Antibody variants against an actinomycete DUF4326 protein

The target is a DUF4326 domain-containing protein from Actinomycetes.

Target sequence (residues carry no prefix): MSERSPSLPEGTETWSEDERERARRVLAGRATAVNVRRNGPHRRLVPWLLSQDLLTYVGHRGGRHGWPESDFASPFVKQARTDRVAARDAYEEWLNGSPELLRRIDEGELAGRALGCWCAPEPCHAEVLARRAGRGAG

Starting antibody Fv (heavy chain H: and light chain L:, each numbered sequentially): VH: EVQLVESGGGLVQPGGSLRLSCAASGFDIDDYRIHWVRQAPGKGLEWVAYIFPEFGFTYYADSVKGRFTISADTSKNTAYLQMNSLRAEDTAVYYCARGRSFETSSATGFDYWGQGTLVTVSS VL: DIQMTQSPSSLSASVGDRVTITCRASQSIGVYLAWYQQKPGKAPKLLIYSFKKLQSGVPSRFSGSRSGTDFTLTISSLQPEDFATYYCQQYRFAGITFGQGTKVEIK

Modelled complex:
């Protein structure tokens, strides 16, 4: 029925439906947030994304693998600990005041990428980035 | 200063094996995808494989899958390409190249390449 | 899976000429297009990444542009050191592919 759903690789039958859906989004050229936490909800999806070179990390330096600092990282980490929605909304206002970052997104730097963060599927800045990347999709 | 140096090329009979090395300096190969790209005499560039050493992920071109194995020894800051069941069409200069970093910046291409090592598969 | 069709396969030009090389992707690759220069006996050298961004140390006479899946490398005023073969490369997906190359020769 779906004409151009990219095929998921063998073995993904054991993934959660959320993981499979996010993989399909990325293969279809849509940006989506993913949680890079090793034992998190996307623990099978993230290694596959890295092996396919489809993941762009958008968080702060840290984690077990030593993720490097991203220019897209949220400055509202403390606020997110108490109110993730408010922090996400503050990030959106901050991003809208960041013309160089907006230009990079609008040119398609994040298009079709999984955007690695620590908070998906809960509200986070990666959702803001994914929505903006969708505006620039050609 | 970033540098990649290939070695291990030479003459081998069809069906034979060779192991190529890509010694890196000036950066940590853990942080980057390391690629092998080959170029047959008088021909264009053909991507062969990459490894992402931090995670041990590998990816191969269909033309070499099952015959070639890419690996890395991060303590020596060196990637390897084990080539088995070699065929005449594998004859090429083999380059290693630095790909995108661990943080996949969408911007970065293959910014550093080695000088290449020649592999000749001839009976 | 993604084919990169590069044209022309060769061209002759004089110093000072404006040179244009085209690369077409068989499907969308977004910004993930690079251009390389290769001189005989040497490794390729990255010129352009993210379809239009100049690599450090590359002269401003080189530029890249995009229209859909069509990508263009332009040399605004050809210099003696620019006689080389040029390759485009898609790197959106793990399966990297290169165009067939364009040899730029002295007229």
């Amino acid at each position: 029925m779906s004409e151009r759903s990219p095929s998921l690789p063998e073995g993904t039958e054991t993934w959660s439906e959320d993981e499979r859906e996010r993989a399909r989004r990325v293969l279809a050229g849509r940006a989506t947030a993913v949680n890079v936490r090793r034992n998190g909800p996307h623990r099978r999806l993230v290694p596959w994304l890295l092996s396919q070179d489809l993941l762009t990390y958008v968080g702060h330096r840290g984690g077990r693998h030593g993720w490097p600092e991203s220019d897209f990282a949220s400055p509202f980490v403390k606020q997110a600990r108490t109110d993730r929605v408010a922090a996400r909304d503050a990030y959106e206002e901050w991003l809208n005041g960041s013309p160089e970052l907006l230009r990079r997104i609008d040119e398609g730097e994040l298009a079709g990428r999984a955007l690695g963060c620590w908070c998906a599927p809960e509200p986070c800045h990666a959702e803001v980035l994914a929505r903006r990347a969708g505006r620039g999709a050609g | 200063e970033v540098q990649l140096v290939e070695s291990g090329g030479g003459l081998v009979q069809p069906g034979g094996s060779l192991r190529l090395s890509c010694a890196a300096s000036g950066f940590d190969i853990d942080d980057y995808r390391i690629h092998w790209v080959r170029q047959a005499p008088g021909k264009g560039l053909e991507w062969v494989a990459y490894i992402f050493p931090e995670f041990g992920f590998t990816y191969y071109a269909d033309s070499v899958k099952g015959r070639f194995t890419i690996s890395a020894d991060t303590s020596k800051n060196t990637a390897y390409l084990q080539m088995n069941s070699l065929r005449a069409e594998d004859t090429a200069v083999y380059y290693c190249a630095r790909g995108r970093s661990f943080e996949t910046s969408s911007a970065t291409g293959f910014d550093y390449w080695g000088q290449g090592t020649l592999v000749t598969v001839s009976s | 899976d993604i084919q990169m069709t590069q044209s022309p396969s060769s061209l002759s030009a004089s110093v000072g000429d404006r040179v244009t090389i085209t690369c077409r992707a068989s499907q969308s690759i977004g910004v993930y297009l690079a251009w390389y220069q290769q001189k005989p006996g040497k490794a390729p050298k990255l010129l352009i990444y993210s379809f239009k961004k100049l690599q450090s140390g590359v002269p401003s006479r080189f530029s890249g542009s995009r229209s859909g899946t069509d990508f263009t490398l332009t040399i605004s005023s050809l210099q003696p050191e620019d006689f080389a073969t040029y390759y485009c490369q898609q790197y959106r997906f793990a399966g990297i592919t290169f165009g067939q190359g364009t040899k730029v020769e002295i007229k």

All structures and binding effects described here come from computation, and none has been measured.

What is the expected effect of H:F57S with H:Y59K on binding?

Result: Expected to diminish binding. Both positions lie in CDR-H2, facing a target helix. H:F57 rests against P47, L50 and S51, whereas the small serine reaches only S51. H:Y59 lies against Q52, while lysine just grazes S51 and Q52. H:F52 picks up L50 and other contacts shift, but these gains apparently cannot make up for two aromatic rings covering the helix. The starting design remains the parent sequence.

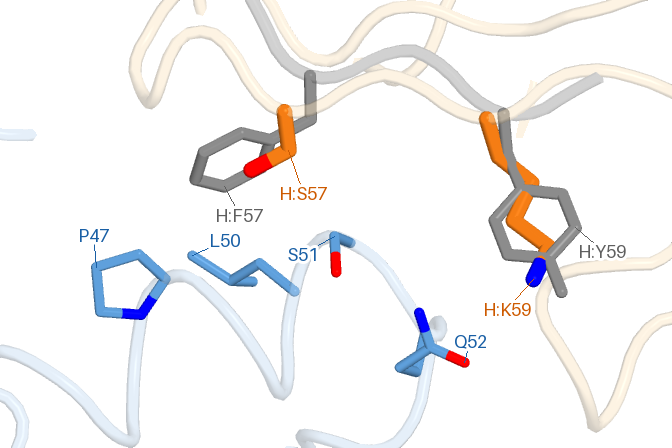
H:F57S and H:Y59K beside target P47, L50, S51 and Q52, with old side chains in gray, new ones in orange and target residues in blue. In every panel, a dashed line is a polar contact in that particular model; the description keeps to bonds found in a majority of the models.

Would H:Y50P with H:F102E help or hurt the interaction with the target?

Result: Hurt, and badly, according to the prediction. In the parent sequence, H:Y50 of CDR-H2 hydrogen-bonds to the backbone of S51, and H:F102 of CDR-H3 lies along the target loop from H65 to P68. The variant cannot be placed reliably on the target, so its contacts are unknown. Proline has no hydroxyl to offer and may distort the antibody backbone, while glutamate puts a charge where a ring sat against W67 and P68. Either could account for the loss, and neither is kept.

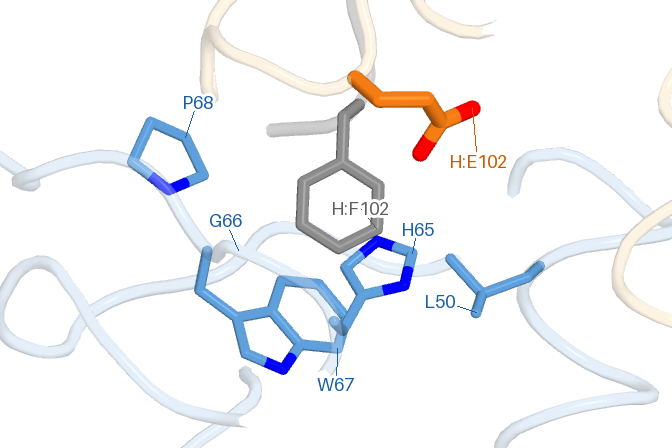
H:F102E with target L50, H65, G66, W67 and P68.

If the variant with H:F55I and H:E103H were made, would it lose grip on the target?

Result: Yes, its predicted grip would loosen. H:F55 in CDR-H2 spans L50 on the helix and H65 on the loop, and H:E103 in CDR-H3 leans on P68. Again the modelled binding position is uncertain. A shorter, branched isoleucine may fail to span the same gap, but its effect cannot be separated from that of the histidine. The parent sequence stands.

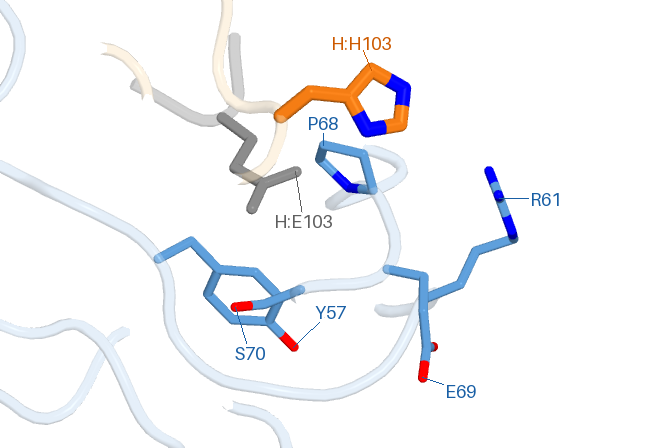
H:E103H, with the variant laid onto the earlier design's pose, near target Y57, R61, P68, E69 and S70.

Does H:T104L with L:V31N raise binding?

Result: It doesn't; it lowers predicted binding sharply. H:T104 in CDR-H3 hydrogen-bonds to the backbone of L55 in a target strand, and L:V31 in CDR-L1 sits against G108 and E109. Leucine lacks threonine's hydroxyl, and asparagine turns a small nonpolar contact into a polar one. Both are plausible costs, though no trustworthy pose emerges to check them against. Both replacements are dropped.

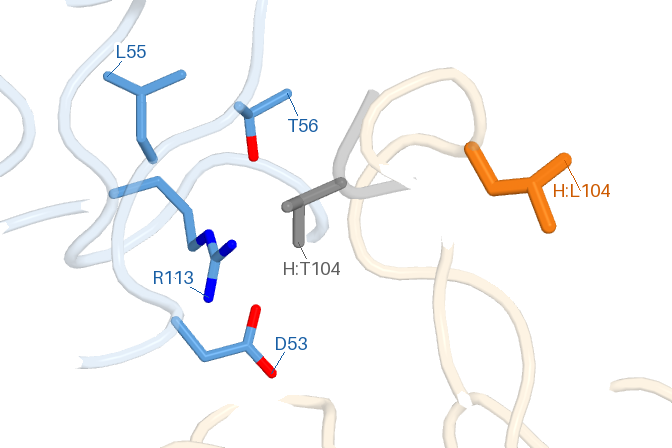
H:T104L, with the variant laid onto the earlier design's pose, near target D53, L55, T56 and R113.

What's the binding outcome of H:E103R?

Result: A predicted improvement. Glutamate at this CDR-H3 position only leans on P68, while arginine forms hydrogen bonds to the backbone of H65 and G66. Its long side chain ends in several hydrogen-bond donors, which suit the exposed carbonyl oxygens of a loop and which glutamate cannot supply. This replacement is made alone, so the gain belongs to it, and it enters the parent sequence.

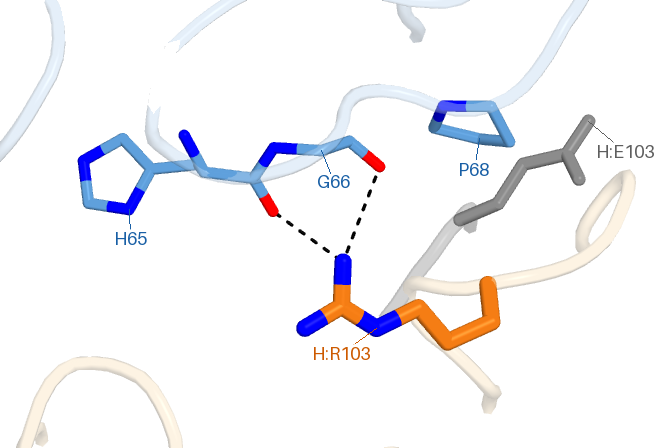
H:E103R, with the old binder laid onto the new pose, beside target H65, G66 and P68.

How are H:F55L and H:T104M together expected to affect binding?

Result: They are expected to weaken it. Leucine at H:55 keeps the contact with L50 but loses H65, which suggests that the phenylalanine ring is useful for reaching both. H:T104 only brushes P68 in the current parent sequence, and methionine finds no lasting partner. The missing H65 contact is the more visible cost, though the methionine may contribute. The variant is set aside.

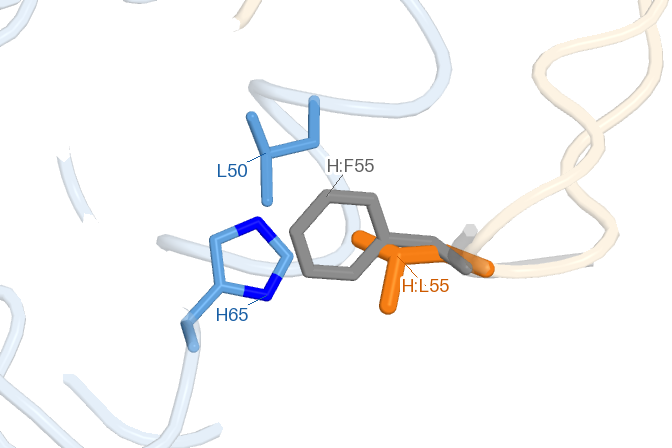
H:F55L with target L50 and H65.

Would L:Y32R help or hurt the interaction?

Result: Help, as modelled. Tyrosine at this CDR-L1 position hydrogen-bonds to the backbone of E109 and lies against R113. Arginine does both too, while bringing its positive charge close to that of R113, which would ordinarily be a cost. The contacts therefore do not explain the gain, although the acidic E109 nearby may make the charge easier to accommodate. L:Y32R is carried forward.

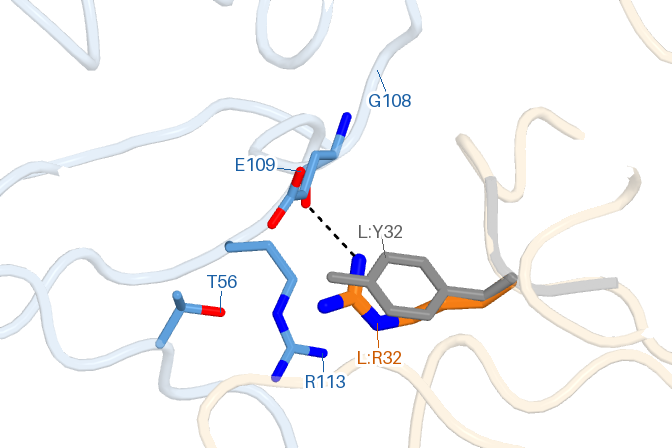
L:Y32R with target T56, G108, E109 and R113.

Would a variant carrying H:F55Y and L:R32Y lose its hold on the target?

Result: Yes, its hold is predicted to loosen. Tyrosine at H:55 preserves the packing on L50 and H65 and adds a hydrogen bond to H65. Tyrosine at L:32 keeps the contacts with E109 and R113 and removes the pairing of like charges. Both look attractive on contacts alone, but L:R32Y undoes the preceding gain, which probably explains at least part of the decline. The effect of H:F55Y itself stays unresolved, and the parent sequence is unchanged.

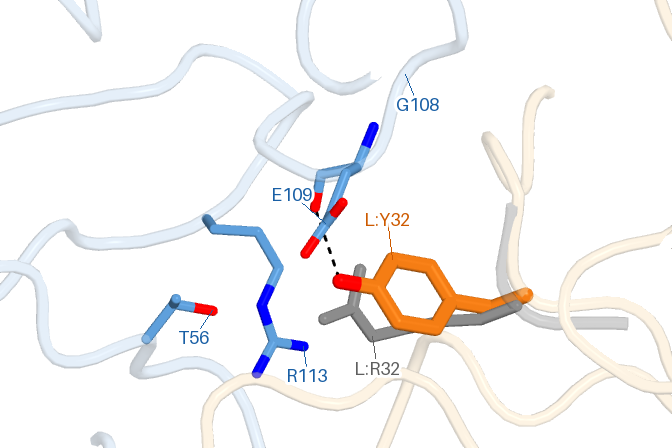
L:R32Y with target T56, G108, E109 and R113.

Do H:S105T and H:A107P raise binding?

Result: They do, in the prediction. Neither original CDR-H3 residue has a consistent contact with the target. Threonine, one methyl group larger than serine, now settles against S70, and proline lightly touches E109. Proline also restricts backbone motion and may help hold CDR-H3 in its binding shape. The credit cannot be divided between them, and both join the parent sequence.

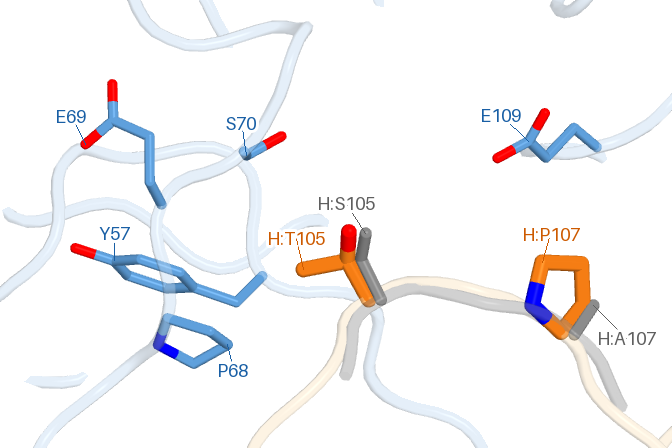
H:S105T and H:A107P with target Y57, P68, E69, S70 and E109.

What's the binding outcome of H:F55Y with H:F57L?

Result: A large predicted reduction. H:Y55 again covers L50 and H65 and hydrogen-bonds to H65. Leucine at H:57 retains L50 and S51 but, like the earlier serine, misses P47. Farther away, H:T105 loses S70 and L:V31 loses a contact with E107, hinting that the whole antibody sits a little differently. Both variants that give up P47 fare worse, which suggests the ring at H:57 matters, although each has a second replacement. Both phenylalanines stay.

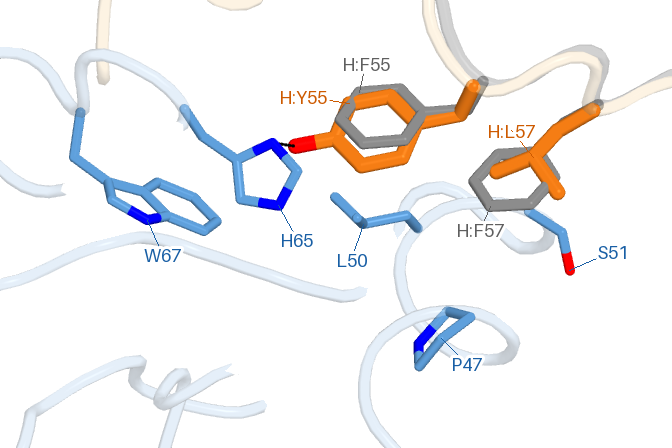
H:F57L and H:F55Y with target P47, L50, S51, H65 and W67.

What effect should H:E54Q with L:F93I have on binding?

Result: Essentially no effect is expected. H:E54 in CDR-H2 now makes only slight contact with H65, and glutamine forms a hydrogen bond to that residue's backbone. In CDR-L3, isoleucine rests on L54 as L:F93 does, so a nonaromatic hydrophobic group seems able to fill this role. Either both replacements are nearly neutral or their effects cancel. Neither is adopted.

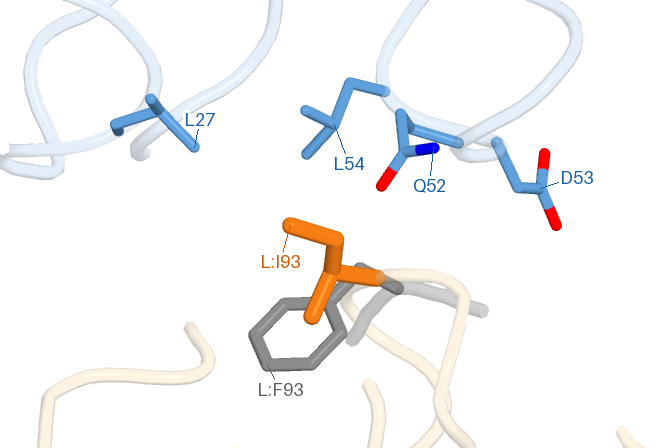
L:F93I with target L27, Q52, D53 and L54.

Would H:R103Y with L:R92T help or hurt?

Result: Hurt, by a wide predicted margin. Tyrosine at H:103 packs against H65 but gives up arginine's hydrogen bonds to the backbone of H65 and G66. In CDR-L3, L:R92 hydrogen-bonds through its own backbone to R113, while threonine has no stable contact, perhaps because the loop shifts. Removing the arginine that helped at H:103 is a likely cause, but both sites lose hydrogen bonds. The parent sequence is retained.

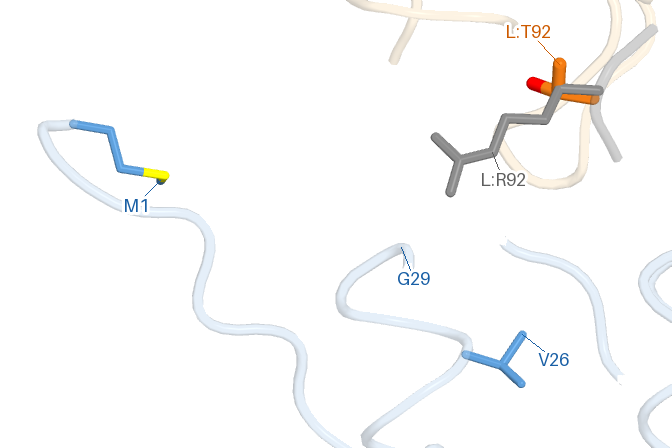
L:R92T with target M1, V26 and G29.

If L:S28R and L:R92K were introduced, would the antibody lose grip?

Result: No, its modelled grip would tighten. L:S28 in CDR-L1 has no regular partner, whereas arginine reaches the backbone of A137, at the target's C-terminal end, and forms a hydrogen bond. Lysine at L:92 remains long and positive and, unlike threonine, preserves the backbone hydrogen bond to R113. The new bond to A137 is the clearest difference, though the lysine may share in the gain. Both are carried forward.

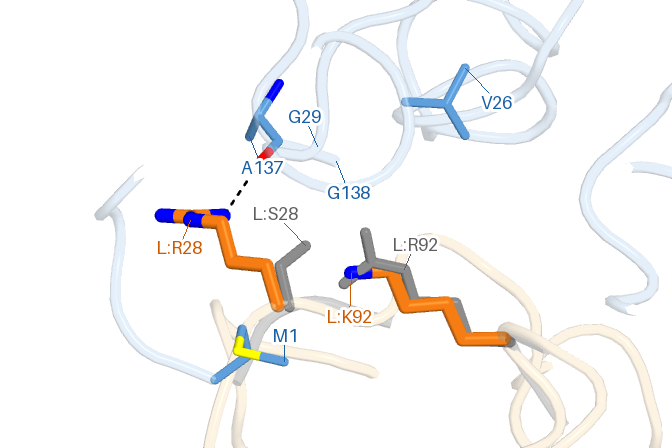
L:R92K and L:S28R with target M1, V26, G29, A137 and G138.

Does L:I29V raise binding?

Result: It doesn't; predicted binding is about level. Isoleucine and valine at this CDR-L1 position both only skim G138. They are similar branched hydrophobic residues, and one carbon fewer seems to matter little so far from the main contacts. The parent sequence keeps isoleucine.

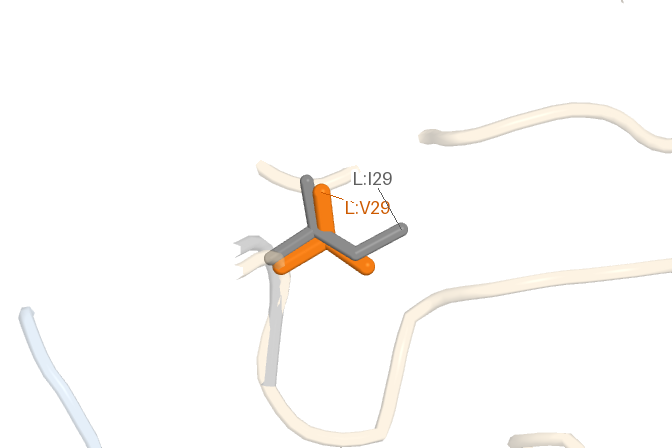
L:I29V, with no target residue close enough to be drawn.

Which design comes out best overall?

It is the one carrying H:E103R, H:S105T, H:A107P, L:S28R, L:Y32R and L:R92K. Its predicted binding is far better than that of the starting design, and its interface is modelled with confidence.

Final sequence: VH: EVQLVESGGGLVQPGGSLRLSCAASGFDIDDYRIHWVRQAPGKGLEWVAYIFPEFGFTYYADSVKGRFTISADTSKNTAYLQMNSLRAEDTAVYYCARGRSFRTTSPTGFDYWGQGTLVTVSS VL: DIQMTQSPSSLSASVGDRVTITCRASQRIGVRLAWYQQKPGKAPKLLIYSFKKLQSGVPSRFSGSRSGTDFTLTISSLQPEDFATYYCQQYKFAGITFGQGTKVEIK

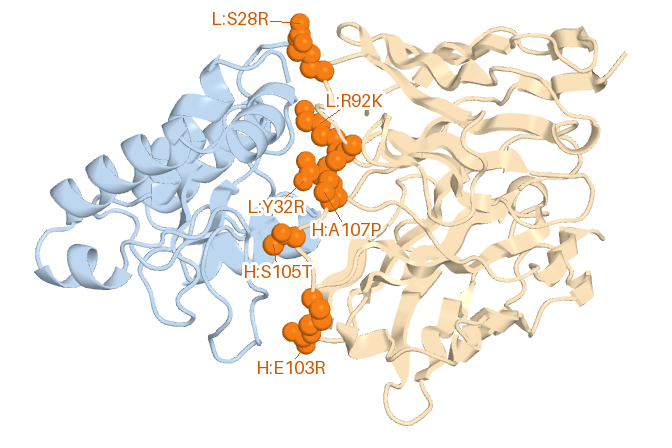
The final complex, with the target in pale blue, the antibody in pale orange and the side chains that differ from the start as orange spheres.

What does this target want from a binder?

The predictions favor aromatic cover for the target's helix and nearby loop: H:F57 on P47, L50 and S51, H:F55 across L50 and H65, and H:F102 on H65 and W67. Hydrogen bonds to the target backbone also recur, from H:Y50 to S51, H:R103 to H65 and G66, L:R32 to E109 and L:R28 to A137. Arginine suits those last three positions, with single-replacement evidence at H:103 and L:32.

In CDR-H3, the models prefer H:T105, which ends up against Y57 and S70, together with H:P107. On the light chain they favor a long positive residue at L:92, and hydrophobic residues at L:31 against E107 to E109 and at L:93 against L54. Salt bridges from H:R33 and H:R100 to D53, and from L:K52 to E107, appear in both the starting and final models, although no variant tests them.

The predictions argue against shrinking or charging the aromatic positions of CDR-H2 and CDR-H3, enlarging H:T104 into a bulky hydrophobic residue, or trading H:R103 or L:R32 for tyrosine. Most of these warnings rest on paired replacements, so they are firmer for the combinations than for any one position.